User: The binder covers a mostly hydrophobic patch, part helix and part loop, on a DinB family protein from Bacteroidota.

Target: MKIKNQVLVEELLALTDEAIASVNQFLKLDIDTLNYKPNAGTWSMLEAIEHLNLYGNFYLPEIEGQLLKAKPKVDCTFTSGIWGDYFVKAIRVKEGRIRKIKTVRKMDPANPHLTYITLNRFIKQQEKLKTLLVDSLKKDITNTKTAISLTHLIRLRLGDTMRFVVYHTERHILQAKHAWETASANLGRQPDNEEVSQVANPALA

Starting 69-residue minibinder: DEIEELMSKFLTKMQYYMENNPDVNYEPMQAFVEPFEKAANDGDVEAAKSVLGQFDAFMNSEGFDFDDL

A model of the two together, with the target as the first chain:
């Protein structure tokens, strides 16, 4: 695809703000809800967010480092790459086909002792990501490439890495919201029924 | 589409190798990535298949068998 950096960054900033708003609502929940697992193979809300923190630990330094090397541009049009479009299509919630990409072991969040620190670290990482997104507005994000966590053999265009990170976050925030619904049902906590026309989480309304 | 299927196959093989060899020298495999990307960008299914075939033969010569993937 071809898109102006401005248009791309505005979309990615809006999605990042939505993710921050969602996690600010998670901060209001009790720790038993946040750590609830219906079984050993299903992530809790905190594990879903910790998974995103592990990705941020890898991608934020990589994005920042490559932005420092990226050439300034006057006409900032981003062109996506073949692998970037493939990965974005694979992780977007509304795609009709799901390609199974294994989570690497270093990105496995399994930790029974996660706390509110996980949520605060996520918010801090997303605020950092927002500054990097703004910094990309007048840079060549097509010809500047990053490493990726999935394999050392593939490098993405910087604009594709930003797309992947933000859409991957959107996916796992939705997963965390589903985990919240499950926890509420099983712990005897129900969303406020007076908000029937709204989502179960008031932060999303 | 056939290009997406070939991309999925290539990615699966790369992940399988990386998971089973955490201290790998990636340089020999890197030589196949750029030719595959070019074939995929051009929509050239036969070229992409040829690069994957060469990758399979190389990896088999290194002791990796992808036939069960």
């Amino acid at each position: 695809m071809k898109i102006k950096n401005q248009v791309l960054v505005e979309e990615l900033l809006a999605l990042t703000d939505e993710a921050i708003a969602s996690v600010n609502q998670f901060l209001k929940l009790d720790i038993d809800t946040l750590n609830y697992k219906p079984n050993a193979g299903t992530w809790s809300m905190l594990e879903a967010i910790e998974h995103l923190n592990l990705y941020g630990n890898f991608y934020l330094p990589e994005i920042e480092g490559q932005l420092l090397k990226a050439k300034p541009k006057v006409d900032c049009t981003f062109t996506s790459g073949i692998w970037g479009d493939y990965f974005v299509k694979a992780i977007r919630v509304k795609e009709g086909r799901i390609r199974k990409i294994k989570t690497v072991r270093k990105m496995d969040p399994a930790n029974p002792h996660l706390t509110y620190i996980t949520l605060n670290r996520f918010i801090k990482q997303q605020e950092k990501l927002k500054t990097l997104l703004v910094d990309s507005l007048k840079k060549d994000i097509t010809n500047t490439k990053t490493a990726i966590s999935l394999t050392h053999l593939i490098r993405l265009r910087l604009g594709d890495t930003m797309r992947f990170v933000v859409y991957h976050t959107e996916r796992h925030i939705l997963q965390a919201k589903h985990a919240w619904e499950t926890a509420s049902a099983n712990l005897g906590r129900q969303p406020d029924n007076e908000e029937v026309s709204q989502v179960a989480n008031p932060a999303l309304a | 589409d056939e290009i997406e299927e070939l991309m999925s196959k290539f990615l699966t093989k790369m992940q399988y190798y990386m998971e089973n060899n955490p201290d790998v020298n990636y340089e020999p495999m890197q030589a196949f990535v750029e030719p595959f990307e070019k074939a995929a960008n051009d929509g050239d299914v036969e070229a992409a298949k040829s690069v994957l075939g060469q990758f399979d033969a190389f990896m088999n010569s290194e002791g990796f068998d992808f036939d069960d993937l």

How do they meet?

Expert: The binder's first two helices lie across the target's helical residues I82, W83, Y86, F87 and K89 and its loop from L150 to I154. All structures and binding effects here are computed, not measured.

User: If we swap in E5P+M7I+M18F, does the modelled binder hold on any differently?

Expert: Yes, it is predicted to lose hold, so the start remains the running best. Binder I7 keeps methionine's contacts with target I82, W83 and Y86, while F18 trades target T151 and H152 for L153. Binder L11 and Q15 both lose target L150. Proline may disturb the first helix, but no mutation is isolated.

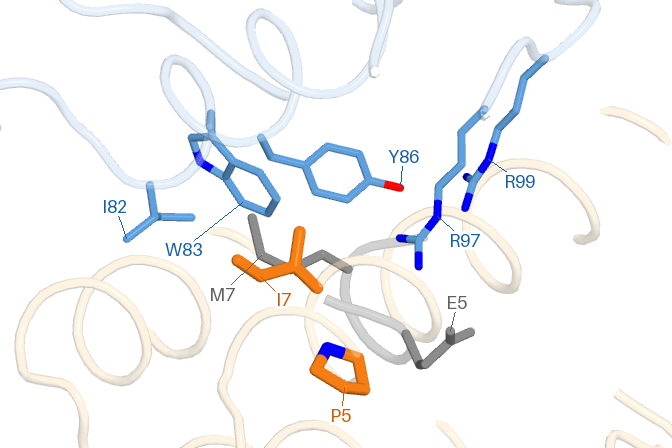
M7I and E5P near target I82, W83 and Y86, with old side chains gray, new ones orange and target residues blue. The close-ups each come from a single predicted structure, whose polar contacts are dashed; some don't hold up in repeat predictions, and the text doesn't count them.

User: How does Y26W compare with the running best in predicted affinity?

Expert: It matches closely and is not kept. The larger ring still meets target H152 and adds L153, but binder L11 loses target W83, perhaps offsetting that gain.

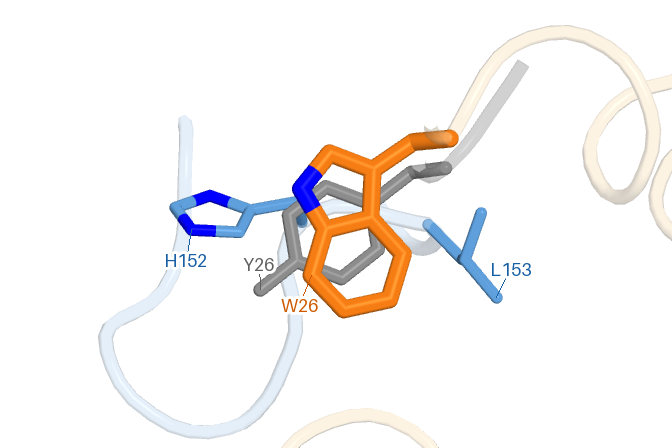
Y26W beside target H152 and L153.

User: True or false: E4Q+L11A+Q30M changes predicted binding very little.

Expert: False; it deteriorates sharply. Binder position 4 loses its salt bridge to target K89, and position 30 its hydrogen bond to the backbone of target L153. Alanine at 11 still touches target W83 and Y86 but no longer reaches F87 or L150. Any of these losses could matter.

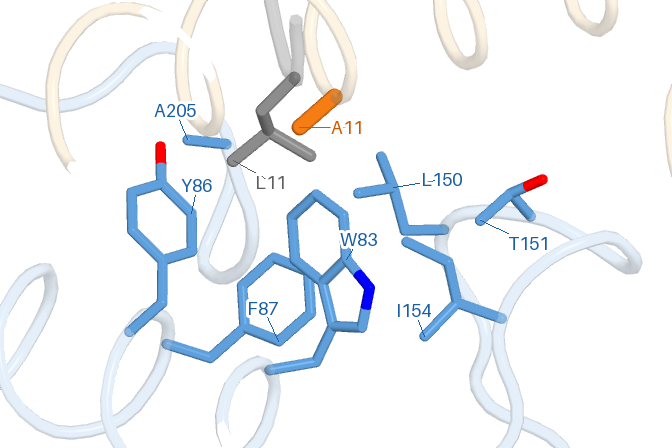
L11A among target W83, Y86, F87 and L150.

User: Is complex formation favoured or disfavoured by D1E+E4K+L11K?

Expert: Strongly disfavoured in the prediction, with no reliable placement of the binder. Judging from the starting structure, binder K4 would face target K89 with like charge, and K11 would bring charge into a hydrophobic cluster. Binder D1 has no stable contact to lose.

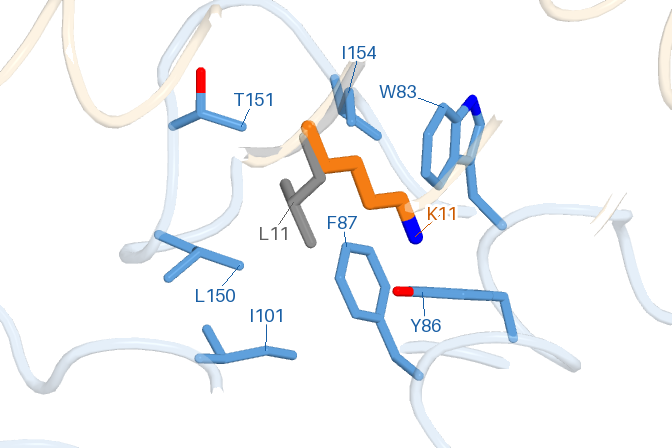
L11K laid onto the earlier design's pose, near target W83, Y86, F87 and L150.

User: What is the expected binding outcome of L11M+Y26S+F36N?

Expert: Probably much diminished binding, and the pose is uncertain. Small polar side chains replace the binder rings that meet target H152 and W83, plausibly removing hydrophobic support, while position 11 becomes more flexible. Their effects cannot be separated.

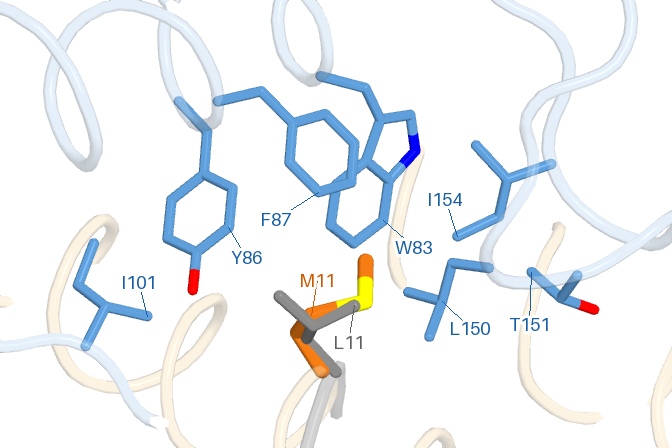
L11M with target W83, Y86, F87 and L150.

User: Rate F10V as positive, negative or null for predicted affinity.

Expert: Negative, most likely. Valine still touches target W83, but presumably covers that broad ring less well than phenylalanine does.

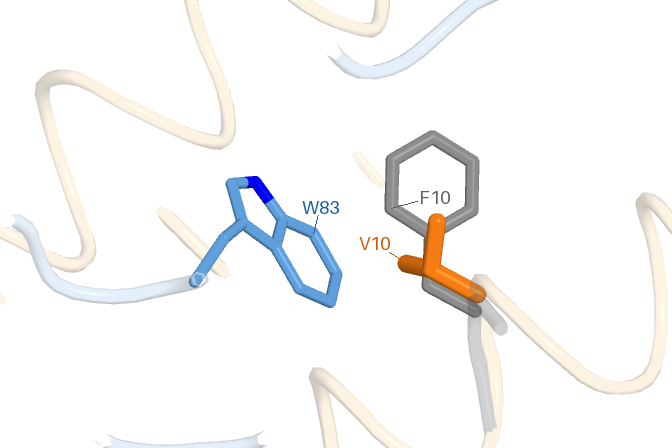
F10V next to target W83.

User: Does Q15H+M18F+Q30E alter the modelled hold?

Expert: Not really; it is predicted to be about the same and is not kept. Binder H15 stays against target L150, and F18 adds L153 to its contacts with target T151 and H152. Binder E30 loses the backbone hydrogen bond to target L153, as glutamate cannot donate one. Gains and losses may cancel.

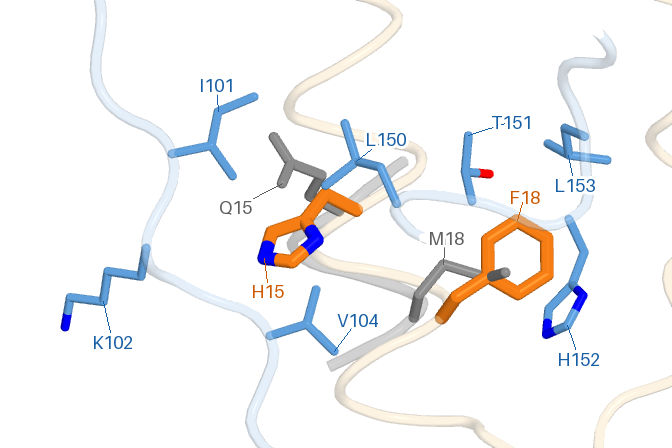
M18F and Q15H along target L150, T151, H152 and L153.

User: How does K49R compare with the running best in predicted affinity?

Expert: It is a close match, so K49 stays. This position in the binder's third helix makes no lasting target contact with either side chain.

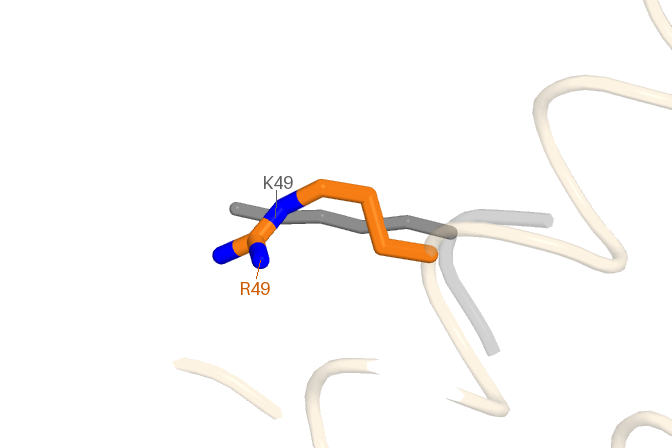
K49R, with no target residue close enough to draw.

User: True or false: E19R+E37Q+N41E changes predicted binding very little.

Expert: True, and it is not adopted. Binder Q37 stays against target W83 without glutamate's hydrogen bond, suggesting that bond is dispensable. Binder E41 meets target I82 as asparagine does, and position 19 loses only a faint touch on target K102.

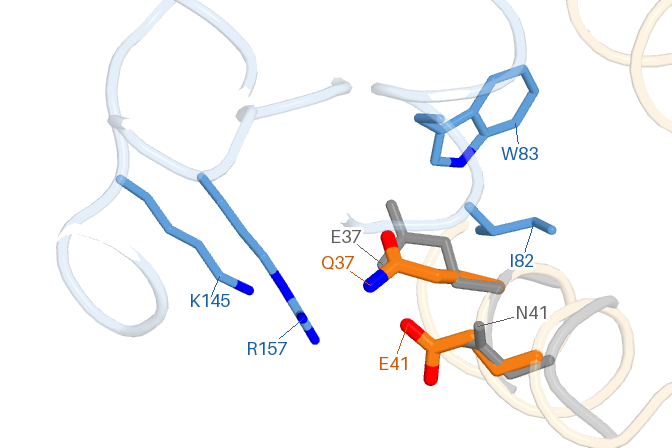
E37Q and N41E near target I82 and W83.

User: Is complex formation favoured or disfavoured by L11K+M29A+A40L?

Expert: Disfavoured, the prediction says. Binder K11 retains leucine's neighbours, target W83, Y86, F87 and L150, and A29 still meets target L153. Binder L40 rests more firmly on target I82. The contacts alone do not explain the drop; a charge among hydrophobic groups or a shrunken side chain at 29 might.

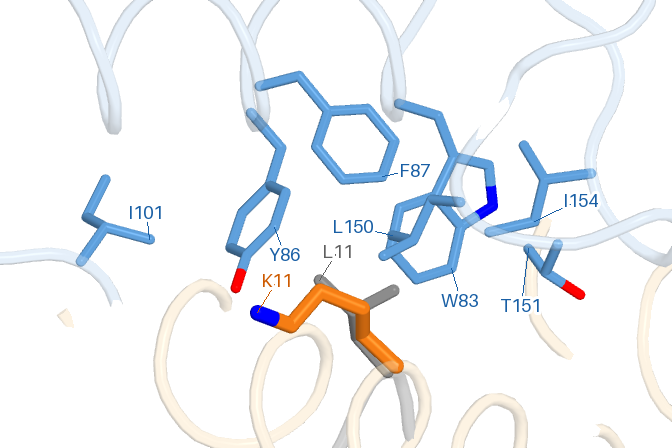
L11K amid target W83, Y86, F87 and L150.

User: What binding outcome is expected from F36Y?

Expert: Probably far weaker binding, with no trustworthy pose. Binder F36 lies against target W83, and tyrosine adds only a hydroxyl, which suggests the site lacks room or a partner for a polar group.

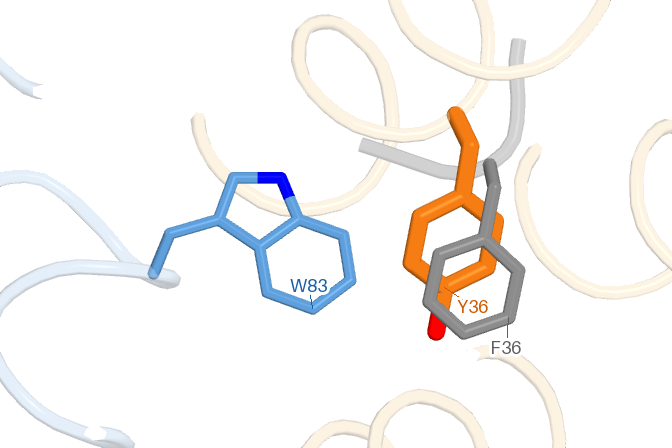
F36Y beside target W83.

User: Is Q15L positive, negative or null for predicted affinity?

Expert: Positive, most likely, and it becomes the running best. Binder position 15 still meets target L150, but now leucine faces leucine, probably a better match than a polar amide. The gain comes despite binder M18 losing target H152.

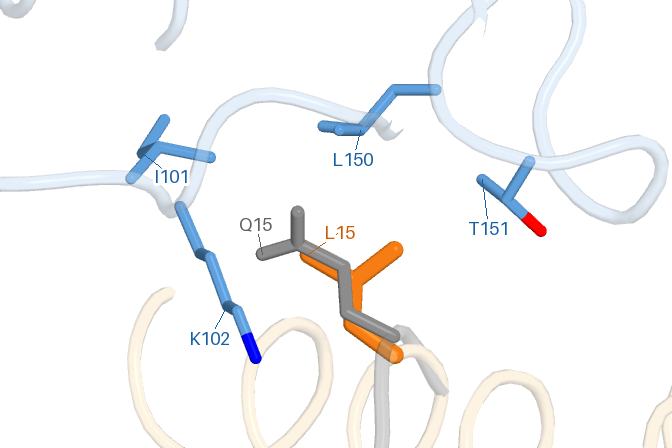
Q15L near target L150 and T151.

User: If we now swap in M14L+M29H+E37Q, does the modelled hold change?

Expert: Yes, it is predicted to loosen, so the running best keeps only Q15L. Binder L14 retains target L153 but loses I154, H29 leaves target L153, and Q37 drops the hydrogen bond to target W83. Since E37Q is tolerated in an earlier combination, the losses along the target's loop are likelier causes.

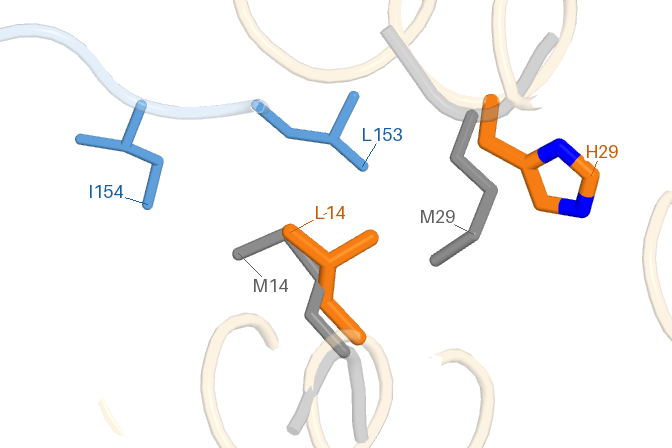
M14L and M29H by target L153 and I154.

User: With Q15L in place, how does Y26W compare in predicted affinity?

Expert: It matches the running best closely and is left out. Tryptophan settles against target L153, which tyrosine only grazes here, but the extra contact brings no evident benefit.

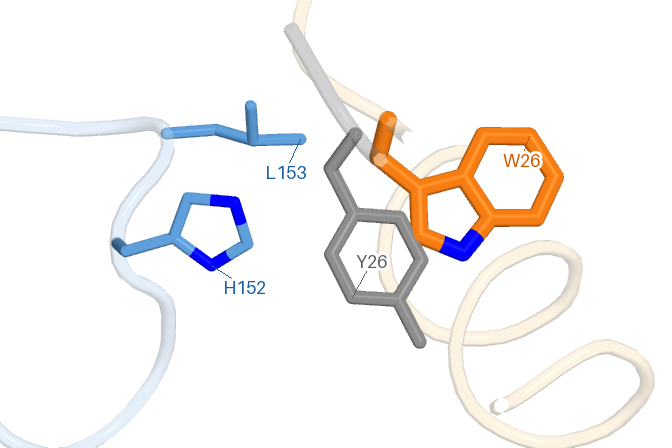
Y26W with target H152 and L153.

User: True or false: M29E changes predicted binding very little.

Expert: False; it deteriorates. Binder M29 rests on target L153, whereas glutamate only brushes it, and neighbouring binder Q30 loses its close fit there too. Together with the alanine and histidine variants, this suggests position 29 needs a long nonpolar side chain.

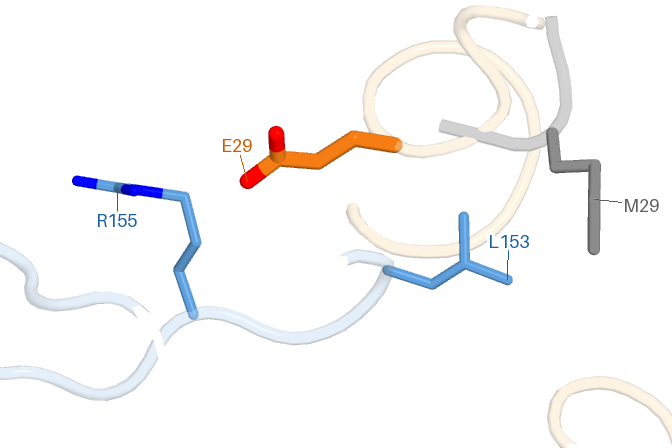
M29E near target L153 and R155, with the old binder laid onto the new pose.

User: Is complex formation favoured or disfavoured by M14L+N41E+F66A?

Expert: Favoured in the prediction, so all three join Q15L in the running best. Binder L14 keeps both target L153 and I154, E41 stays on target I82, and position 66 has no stable contact before or after. Elsewhere, binder F10 gains target W83, L15 gains target T151 and Y26 gains target L153, while E37 loses its hydrogen bond. A snugger overall fit may be responsible, but no single mutation can take credit.

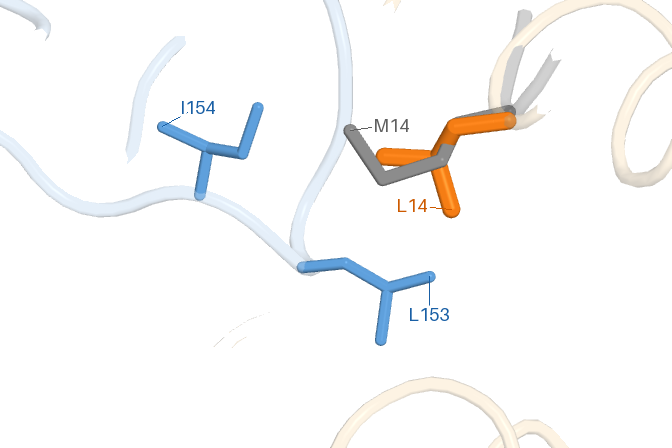
M14L against target L153 and I154.

User: What binding outcome is expected from N25D?

Expert: Probably unchanged binding, so N25 stays. Neither residue in this binder loop holds a steady contact with the target.

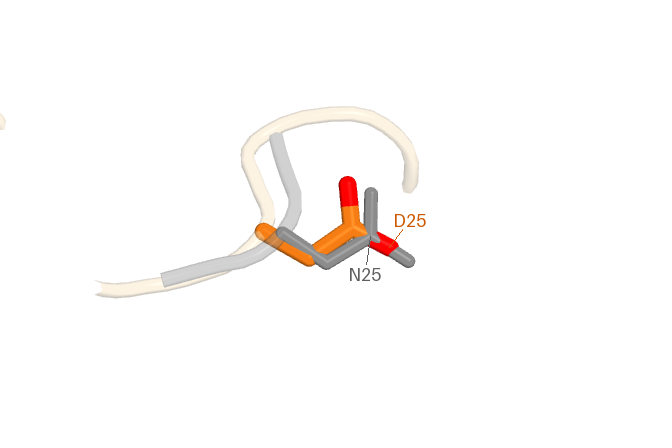
N25D, with no target residue near enough to draw.

User: Rate E4N+M7W+S8E for predicted affinity.

Expert: Strongly negative, most likely, with no dependable pose. Asparagine at binder position 4 cannot form the salt bridge to target K89. Tryptophan at 7 may crowd target I82, W83 and Y86, and glutamate at 8 would set a charge beside target Y86. Their shares are unknown.

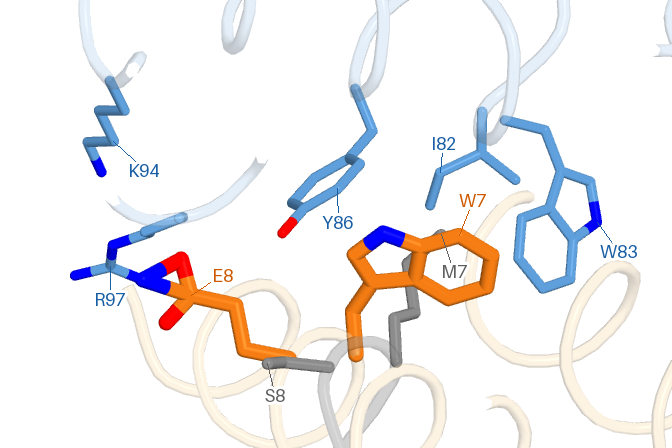
M7W and S8E near target I82, W83 and Y86.

User: Which design is best overall?

Expert: The one carrying M14L+Q15L+N41E+F66A, which has a confidently modelled interface and is predicted to bind far better than the start.

Its sequence: DEIEELMSKFLTKLLYYMENNPDVNYEPMQAFVEPFEKAAEDGDVEAAKSVLGQFDAFMNSEGFDADDL

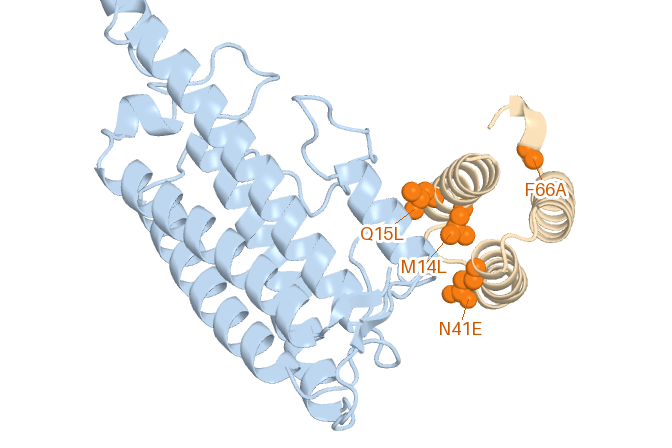
The final complex, target pale blue and binder pale orange, with side chains that differ from the start as orange spheres.

User: What does this target want from a binder?

Expert: The predictions favour hydrophobic cover over both halves of the patch. Around target W83, they favour phenylalanine at binder positions 10 and 36, with M7 alongside and L11 reaching across to target F87 and L150. Along the target's loop, they favour leucine at binder position 15 against L150 and methionine at 29 against L153, with L14 covering L153 and I154.

Binder E4 is worth keeping for its salt bridge to target K89, although positions 4, 7 and 11 only ever change alongside others. The hydrogen bonds from binder positions 30 and 37 appear expendable, and extra bulk at 26 brings no predicted gain. The predictions argue against shrinking F10, adding a hydroxyl to F36, or placing charge at 29 and probably at 11.